Designing a Minibinder Against Prefoldin Subunit 5

The binder covers a long, mostly helical surface of prefoldin subunit 5 from Poecilia, where aromatic and aliphatic side chains lie among glutamines, glutamates and lysines. The starting design is a 68-residue minibinder that lays two helices along it.

Target sequence: MAVNLTDLSLPQLEGLKGQLDQEVEFLTSSISQLKIAQNKFVEAKDSLTVLNSNNKGKELLVPLTSSMYVPGTLNDVEHVLVDVGTGYYVEKNVEESKAFFKRKIDFLTKQIEKIQPALQEKHAMKQAVIEVMNLKIQQLQQSQQASQMVGNAKA

Starting design: DDDDALRLFSPFSDTFRILLDFMRDMVEELLDDDDDDGDDDEDDEELLEIVMQILFNFLDLLRSMMSN

Predicted structure:
Amino acid sequence: MAVNLTDLSLPQLEGLKGQLDQEVEFLTSSISQLKIAQNKFVEAKDSLTVLNSNNKGKELLVPLTSSMYVPGTLNDVEHVLVDVGTGYYVEKNVEESKAFFKRKIDFLTKQIEKIQPALQEKHAMKQAVIEVMNLKIQQLQQSQQASQMVGNAKA
Amino acid sequence: DDDDALRLFSPFSDTFRILLDFMRDMVEELLDDDDDDGDDDEDDEELLEIVMQILFNFLDLLRSMMSN
Repeated sequence: MAVNLTDLSLPQLEGLKGQLDQEVEFLTSSISQLKIAQNKFVEAKDSLTVLNSNNKGKELLVPLTSSMYVPGTLNDVEHVLVDVGTGYYVEKNVEESKAFFKRKIDFLTKQIEKIQPALQEKHAMKQAVIEVMNLKIQQLQQSQQASQMVGNAKA
Repeated sequence: DDDDALRLFSPFSDTFRILLDFMRDMVEELLDDDDDDGDDDEDDEELLEIVMQILFNFLDLLRSMMSN
């Protein structure tokens, strides 16, 4: 839909700028919300990785995470991985969970990549509207000055 | 009227299309969950919350444009 911006009046351009402002704000907010949700999935995935590597890292933050919860959990995780043979179950559940979070992260990345070009396009259109508005304001000022010069010459 | 027709020709229609594509992709992602995990709606609840927040923000955008 090609509309020649120079054919629009200043009130029409102001309305179009307002609509573009609102669309830019919506797209920007939507990307921000998608990134926040994506970060939650990244943190969940990273938590599973930290849990697996803690087999040797007893000193890692164990006293920092409240001693009542952490000492029991570390021994139980280490015991389950070594002792049960069904550590395949626990390890497989962790790997399935990581794969699940990775799929959600990748899906959100795809959605963000769809929205970002649209945001850039709306922002560029808004800038074009502003430039035409400034040009029209300058043209009106020049026309008023020219009319005043003609009237003065008569006088 | 020419002012109303100009609003119909604004880039706003592209934003509707982007939202509809996003909602369709999100619904397809939510329906695909039946296939593989057998586990809970907790993970989908985060995606659903995102969809609801974006939808509410879009409705607010529509309200703002209609009051102008």

Nothing here is measured: the structures are predictions, and each change in binding is a computational model's judgment of them. Every variant carries mutations in the binder and is compared with the parent, the best design so far. Residues belong to the binder unless identified as the target's.

1. Problem: What do E29D in helix 1 and E46L in helix 2 do? Solution: Predicted binding is essentially unchanged, and the starting design remains the parent. Asp29, though shorter, keeps the glutamate's salt bridge to target Lys104 and its contact with target Phe107. Leu46 still rests against target Phe41 and also reaches target Lys40, with no evident benefit.

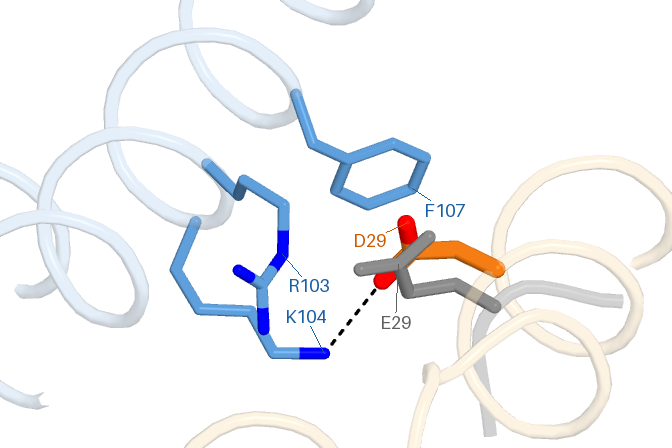
E29D beside target Arg103, Lys104 and Phe107, with the old side chain in gray, the new one in orange and the target's residues in blue. Here and below, any dashes link polar atoms that lie close in one sampled model; a bond that most other predictions lack is treated as absent in the text.

2. Problem: How does a variant with R7Y and D43L fare? Solution: It performs about the same in silico and is not kept. Neither arginine nor tyrosine at position 7 holds a lasting contact. Where Asp43 meets only target Phe100, Leu43 nestles among target Phe41, Phe100 and Phe101, and the binder shifts. Leucine suits such an aromatic patch, yet the added packing brings no net gain.

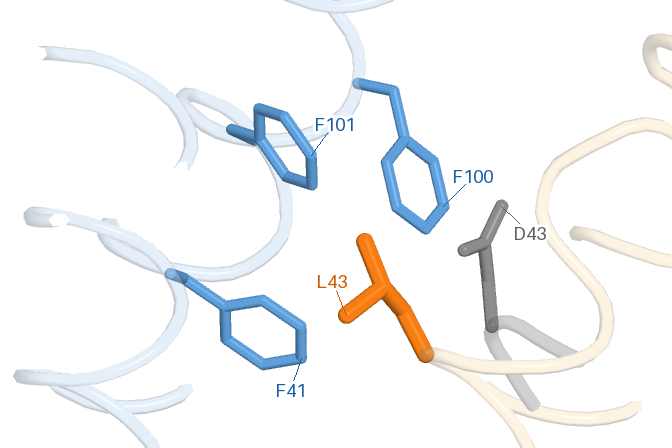
D43L with target Phe41, Phe100 and Phe101.

3. Problem: What happens when helix 1 receives T15Y and E29Y? Solution: Predicted affinity holds roughly level, so the parent stays. Thr15 touches target Phe26, whereas Tyr15 lies against target Glu23 and Leu27 and hydrogen-bonds to the glutamate. Tyr29 keeps target Phe107 but trades the salt bridge to target Lys104 for hydrogen bonding to target Arg103. The binder moves, making and breaking contacts elsewhere, and the exchanges may simply cancel.

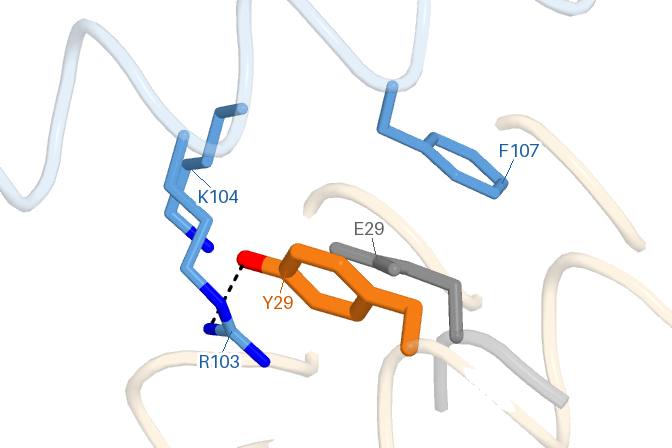
E29Y near target Arg103, Lys104 and Phe107.

4. Problem: What of D25Y with M65R, one in each helix? Solution: The variant underperforms in silico and is dropped. In the parent, Asp25 forms a salt bridge with target Lys114 and a hydrogen bond with target Gln111, while Met65 lies along target Gln19, Gln22 and Glu23. The variant cannot be placed reliably, so its contacts are unknown. Losing the charge pair is one plausible cost, though Arg65 may contribute.

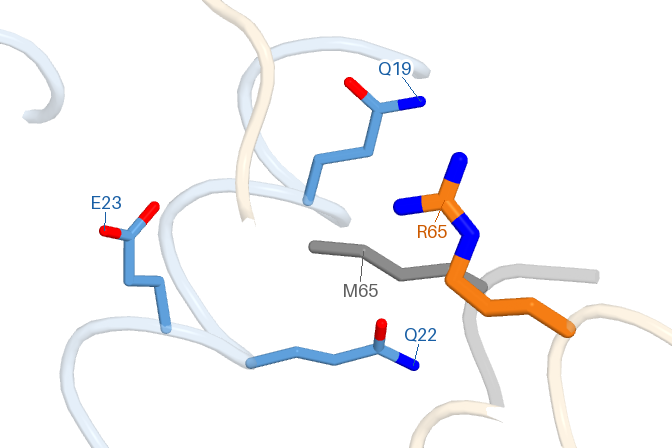
M65R with target Gln19, Gln22 and Glu23.

5. Problem: How does helix 2 respond to I54K and S64D? Solution: Predicted binding is reduced, and the parent stands. Ile54 sits against target Phe26 and Leu34, while Ser64 only grazes target Gln22. No dependable arrangement emerges for the variant. A likely reason is that Lys54 would have to bury a charge among nonpolar side chains, although the two mutations are not tested apart.

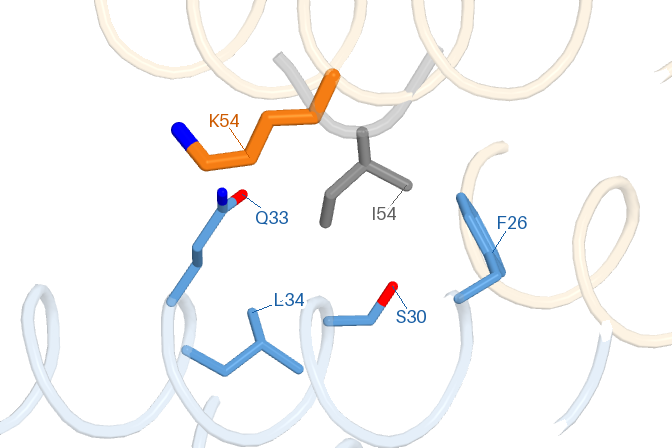
I54K among target Phe26, Ser30, Gln33 and Leu34.

6. Problem: What follows from D43N and L61E, toward opposite ends of helix 2? Solution: The modelled interface deteriorates, and neither mutation is kept. The parent's Asp43 touches target Phe100, and Leu61 covers target Gln22 and Phe26. The variant's placement is uncertain, but a carboxylate at position 61 would seem a poor partner for an aromatic ring, especially with target Glu23 and Glu25 nearby.

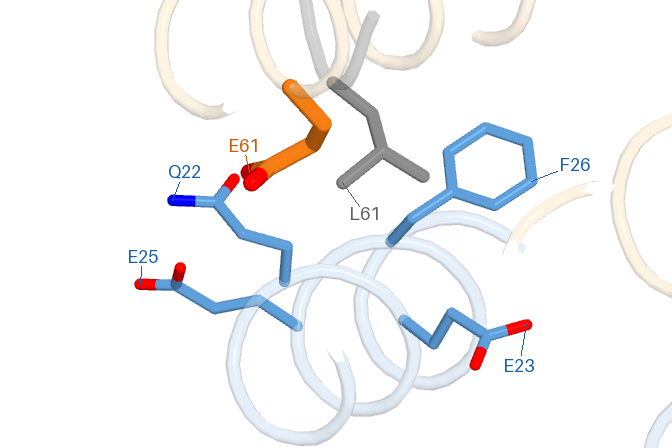
L61E beside target Gln22, Glu23, Glu25 and Phe26.

7. Problem: Where do P11S and M65F take the design? Solution: Predicted affinity increases, and this variant becomes the parent. Pro11 merely brushes target Glu23 and Lys122, whereas Ser11 hydrogen-bonds to the former and makes a backbone hydrogen bond with the latter. Serine offers a hydroxyl and frees helix 1 from proline's ring, which may explain the gain. Phe65 retains only target Gln19 of methionine's partners, and Leu47 picks up target Leu108. The credit belongs to the pair.

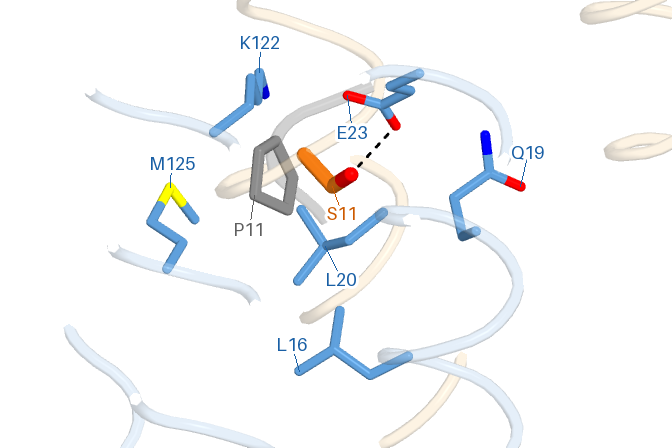
P11S with target Leu16, Gln19, Leu20, Glu23, Lys122 and Met125.

8. Problem: What is the effect of F9H together with E46Q? Solution: Predicted binding is reduced, so the variant is set aside. Position 9 has no stable partner on the target with either side chain. In the current parent, Glu46 forms a salt bridge with target Lys40, while neutral Gln46 hydrogen-bonds to target Ser66 instead. The lost bridge may matter here, but the earlier variant with Leu46 gives up the same charge without apparent cost.

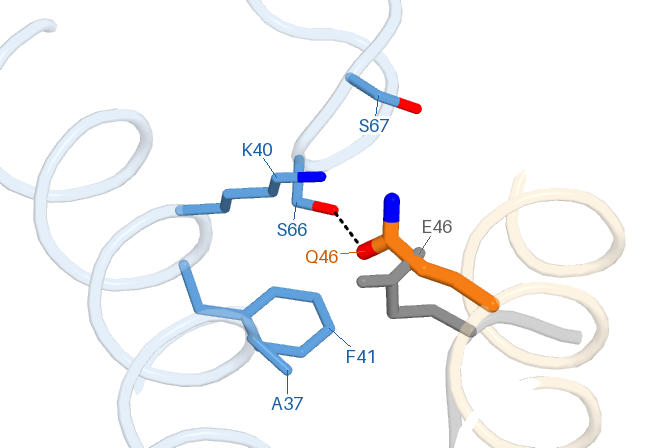
E46Q near target Ala37, Lys40, Phe41, Ser66 and Ser67.

9. Problem: How do S11G in helix 1 and D40S in the connecting loop compare with the parent? Solution: They underperform in silico and are discarded. Gly11 loses serine's hydrogen bonds to target Glu23 and Lys122 and only skims the surface. Ser40 meets target Phe100 more fully than Asp40 does. The result fits a useful role for Ser11, and flexible glycine may also loosen the helix.

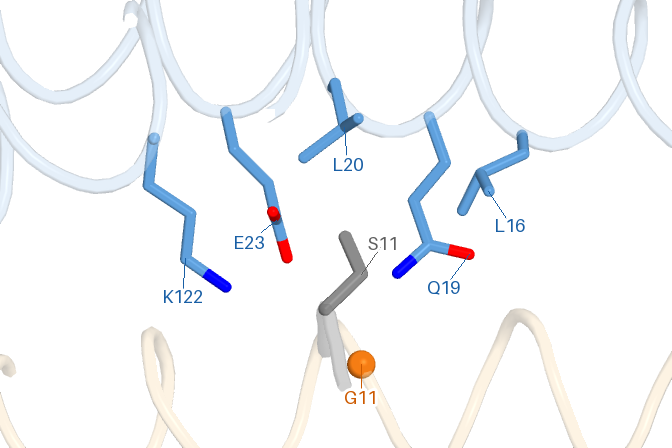
S11G with target Leu16, Gln19, Leu20, Glu23 and Lys122.

10. Problem: What comes of F22K and D25N, about a turn apart on helix 1? Solution: Predicted affinity decreases sharply, and the parent is retained. Phe22 lies against target Leu34 and Gln111, and Asp25 bonds with target Gln111 and Lys114. The variant finds no trustworthy position on the target. It plausibly pays twice, by putting a charge into a packed site and by removing the acid that pairs with a target lysine.

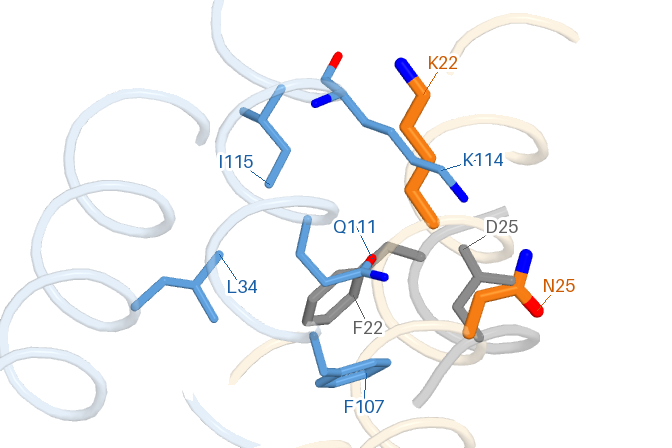
D25N and F22K overlaid on the parent's pose, with target Leu34, Phe107, Gln111, Lys114 and Ile115.

11. Problem: What about D39G in the loop with L61F in helix 2? Solution: The modelled interface deteriorates greatly, and both are rejected. Asp39 has no regular contact with the target, while Leu61 fits among target Gln22, Glu23 and Phe26. The variant's geometry is unresolved. Phenylalanine is nonpolar like leucine, so its size or shape may be the difficulty, though glycine could also unsettle the loop.

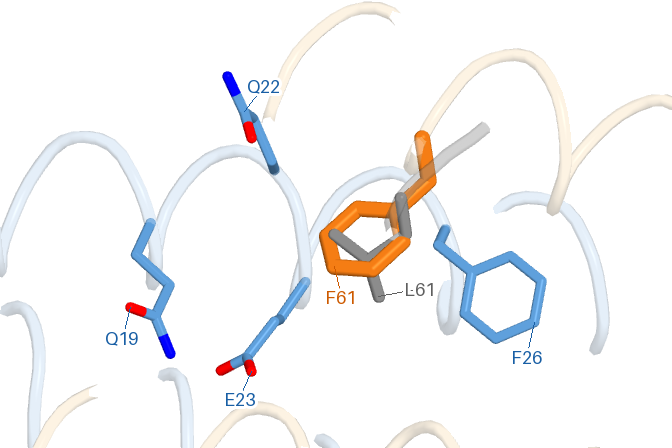
L61F among target Gln19, Gln22, Glu23 and Phe26.

12. Problem: How does helix 1 respond to R7I and F22L? Solution: The modelled interface improves greatly, making this variant the parent. Arg7 holds no steady contact, but Ile7 settles against target Leu16, a natural nonpolar pairing. Leu22 keeps target Gln111 and lets go of target Leu34. Elsewhere, Asn57 gains a hydrogen bond to target Ser29, while Asp25 and Ser64 lose theirs to target Gln111 and Gln22, respectively. Ile7 is an attractive explanation, but its share cannot be separated from that of Leu22.

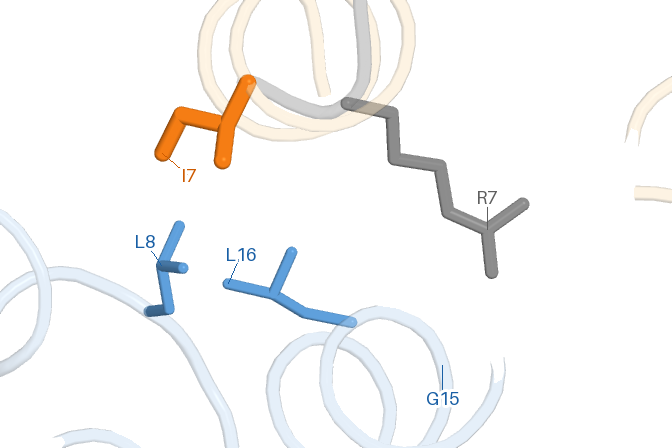
R7I beside target Leu8, Gly15 and Leu16.

13. Problem: What do L61R and F65I do near the end of helix 2? Solution: Predicted binding is much reduced, and the parent stays. Arg61 hydrogen-bonds to target Gln22 and forms a salt bridge with target Glu25, but abandons leucine's contacts with target Glu23 and Phe26. Ile65 keeps target Gln19 and adds target Gln22. Among other changes, Asp21 loses its salt bridge to target Lys114. The new polar bonds apparently do not make up for what is lost, perhaps above all the fit against the aromatic ring.

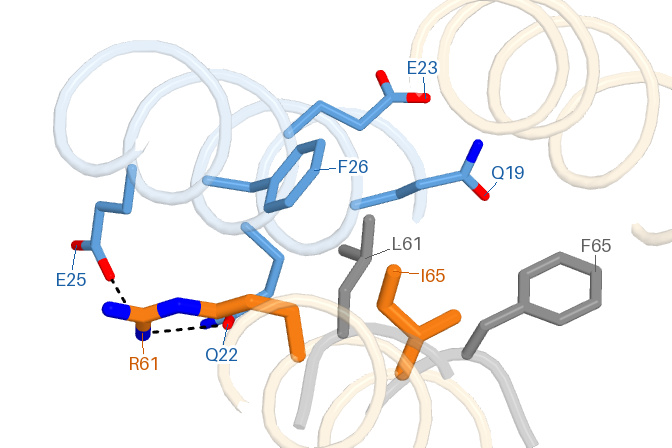
L61R and F65I with target Gln19, Gln22, Glu23, Glu25 and Phe26.

14. Problem: How does the pairing of D25R and S64L turn out? Solution: Predicted affinity decreases, and neither is carried forward. Arg25 hydrogen-bonds to target Gln111, but sets a positive charge beside target Lys114, which loses its salt bridges with both Asp25 and Asp21. Leu64 makes fuller contact with target Gln22 than serine does. Repulsion in place of attraction probably outweighs that added packing.

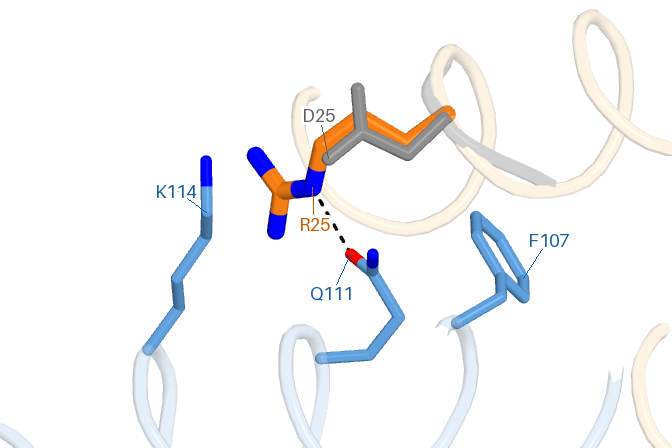
D25R near target Phe107, Gln111 and Lys114.

15. Problem: What results from L22K combined with E29D? Solution: The variant underperforms in silico by a wide margin and is dropped. In the parent, Leu22 meets target Gln111, and Glu29 pairs with target Lys104 while resting on target Phe107. The new contacts cannot be read with confidence. Since E29D is tolerated in the first variant, and both variants with Lys22 fall far behind, suspicion rests mainly on the lysine.

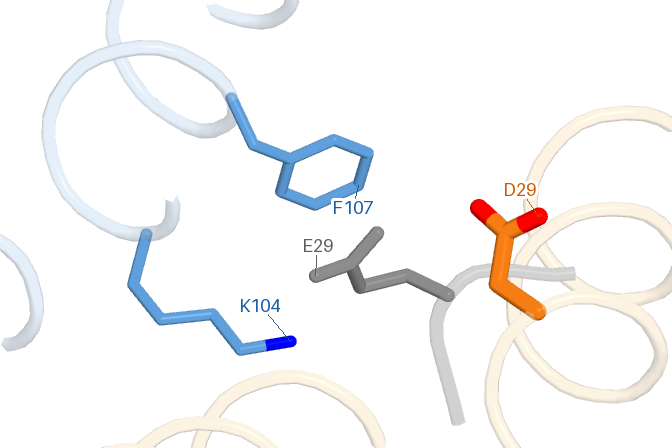
E29D overlaid on the parent's pose, with target Lys104 and Phe107.

16. Problem: Where do L8Y and D21N, both in helix 1, leave the design? Solution: Predicted binding is reduced, leaving the parent in place. The binder's Leu8 lies against target Leu16 and Gln19. Tyr8 instead covers target Gly15 and Leu16 and hydrogen-bonds to the backbone of target Gln12 and Leu16. Asn21 gives up aspartate's salt bridge to target Lys114 and finds no steady replacement. That loss is a reasonable explanation, though the bulkier tyrosine may share the blame.

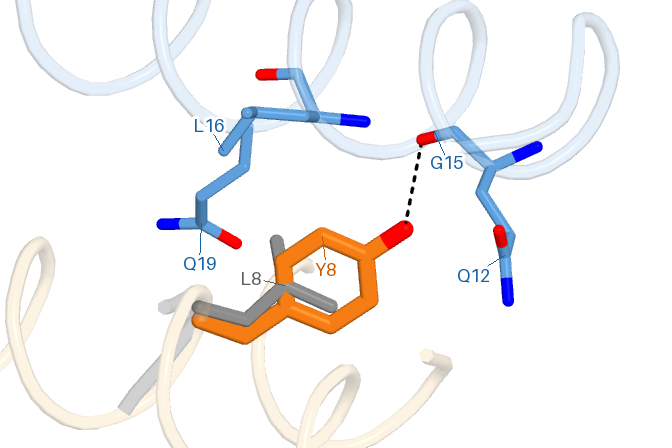
L8Y with target Gln12, Gly15, Leu16 and Gln19.

17. Problem: What is the effect of D4L with D25E? Solution: Predicted affinity increases, and both mutations are kept. Leu4 preserves aspartate's contact with target Gln12 and adds the nonpolar target Leu8. Glu25 retains the packing on target Phe107 and Gln111 and the salt bridge to target Lys114, while gaining a bridge to target Lys110 and a hydrogen bond to target Gln111. Longer reach with the same charge probably helps, as may the extra packing at position 4.

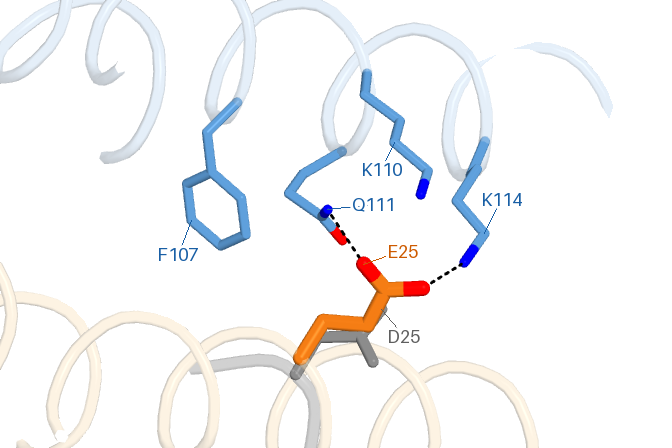
D25E beside target Phe107, Lys110, Gln111 and Lys114.

The best design overall carries D4L, R7I, P11S, F22L, D25E and M65F. It far outperforms the starting design in silico, and its interface is predicted with confidence.

Final design: DDDLALILFSSFSDTFRILLDLMREMVEELLDDDDDDGDDDEDDEELLEIVMQILFNFLDLLRSFMSN

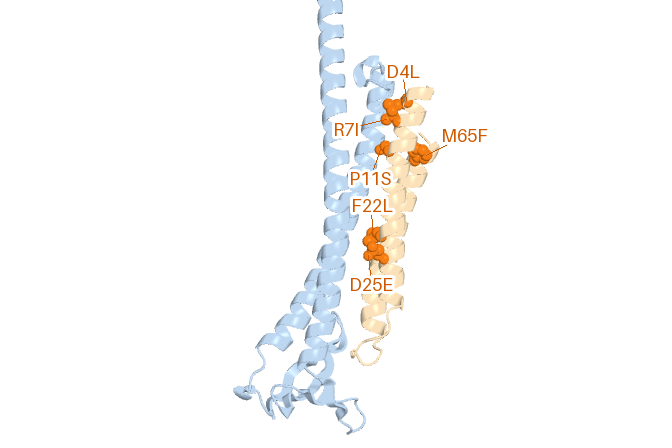
The whole final complex, with the target in pale blue, the binder in pale orange and the side chains that differ from the start as orange spheres.

What, then, does this target want from a binder? Because the mutations come in pairs, preferences at single positions remain inferences. The predictions favor aliphatic side chains at positions 4, 7 and 8, against the patch around target Leu8 and Leu16, and a serine at position 11 to hydrogen-bond with target Glu23 and Lys122. Farther along helix 1, they favor a nonpolar residue such as leucine at 22 and acids at 21 and 25 facing target Lys114, with glutamate at 25 also reaching target Lys110. Glu29 pairs with target Lys104, though that position appears more tolerant.

On helix 2, Ile54, Asn57, Phe58 and Leu61 gather around target Phe26, and Phe65 rests on target Gln19. The predictions favor keeping leucine at 61, since variants with an acid, a base or an aromatic ring there all lose ground. They disfavor lysine at 22 or 54, glycine at 11, and removing or reversing the negative charge beside target Lys114.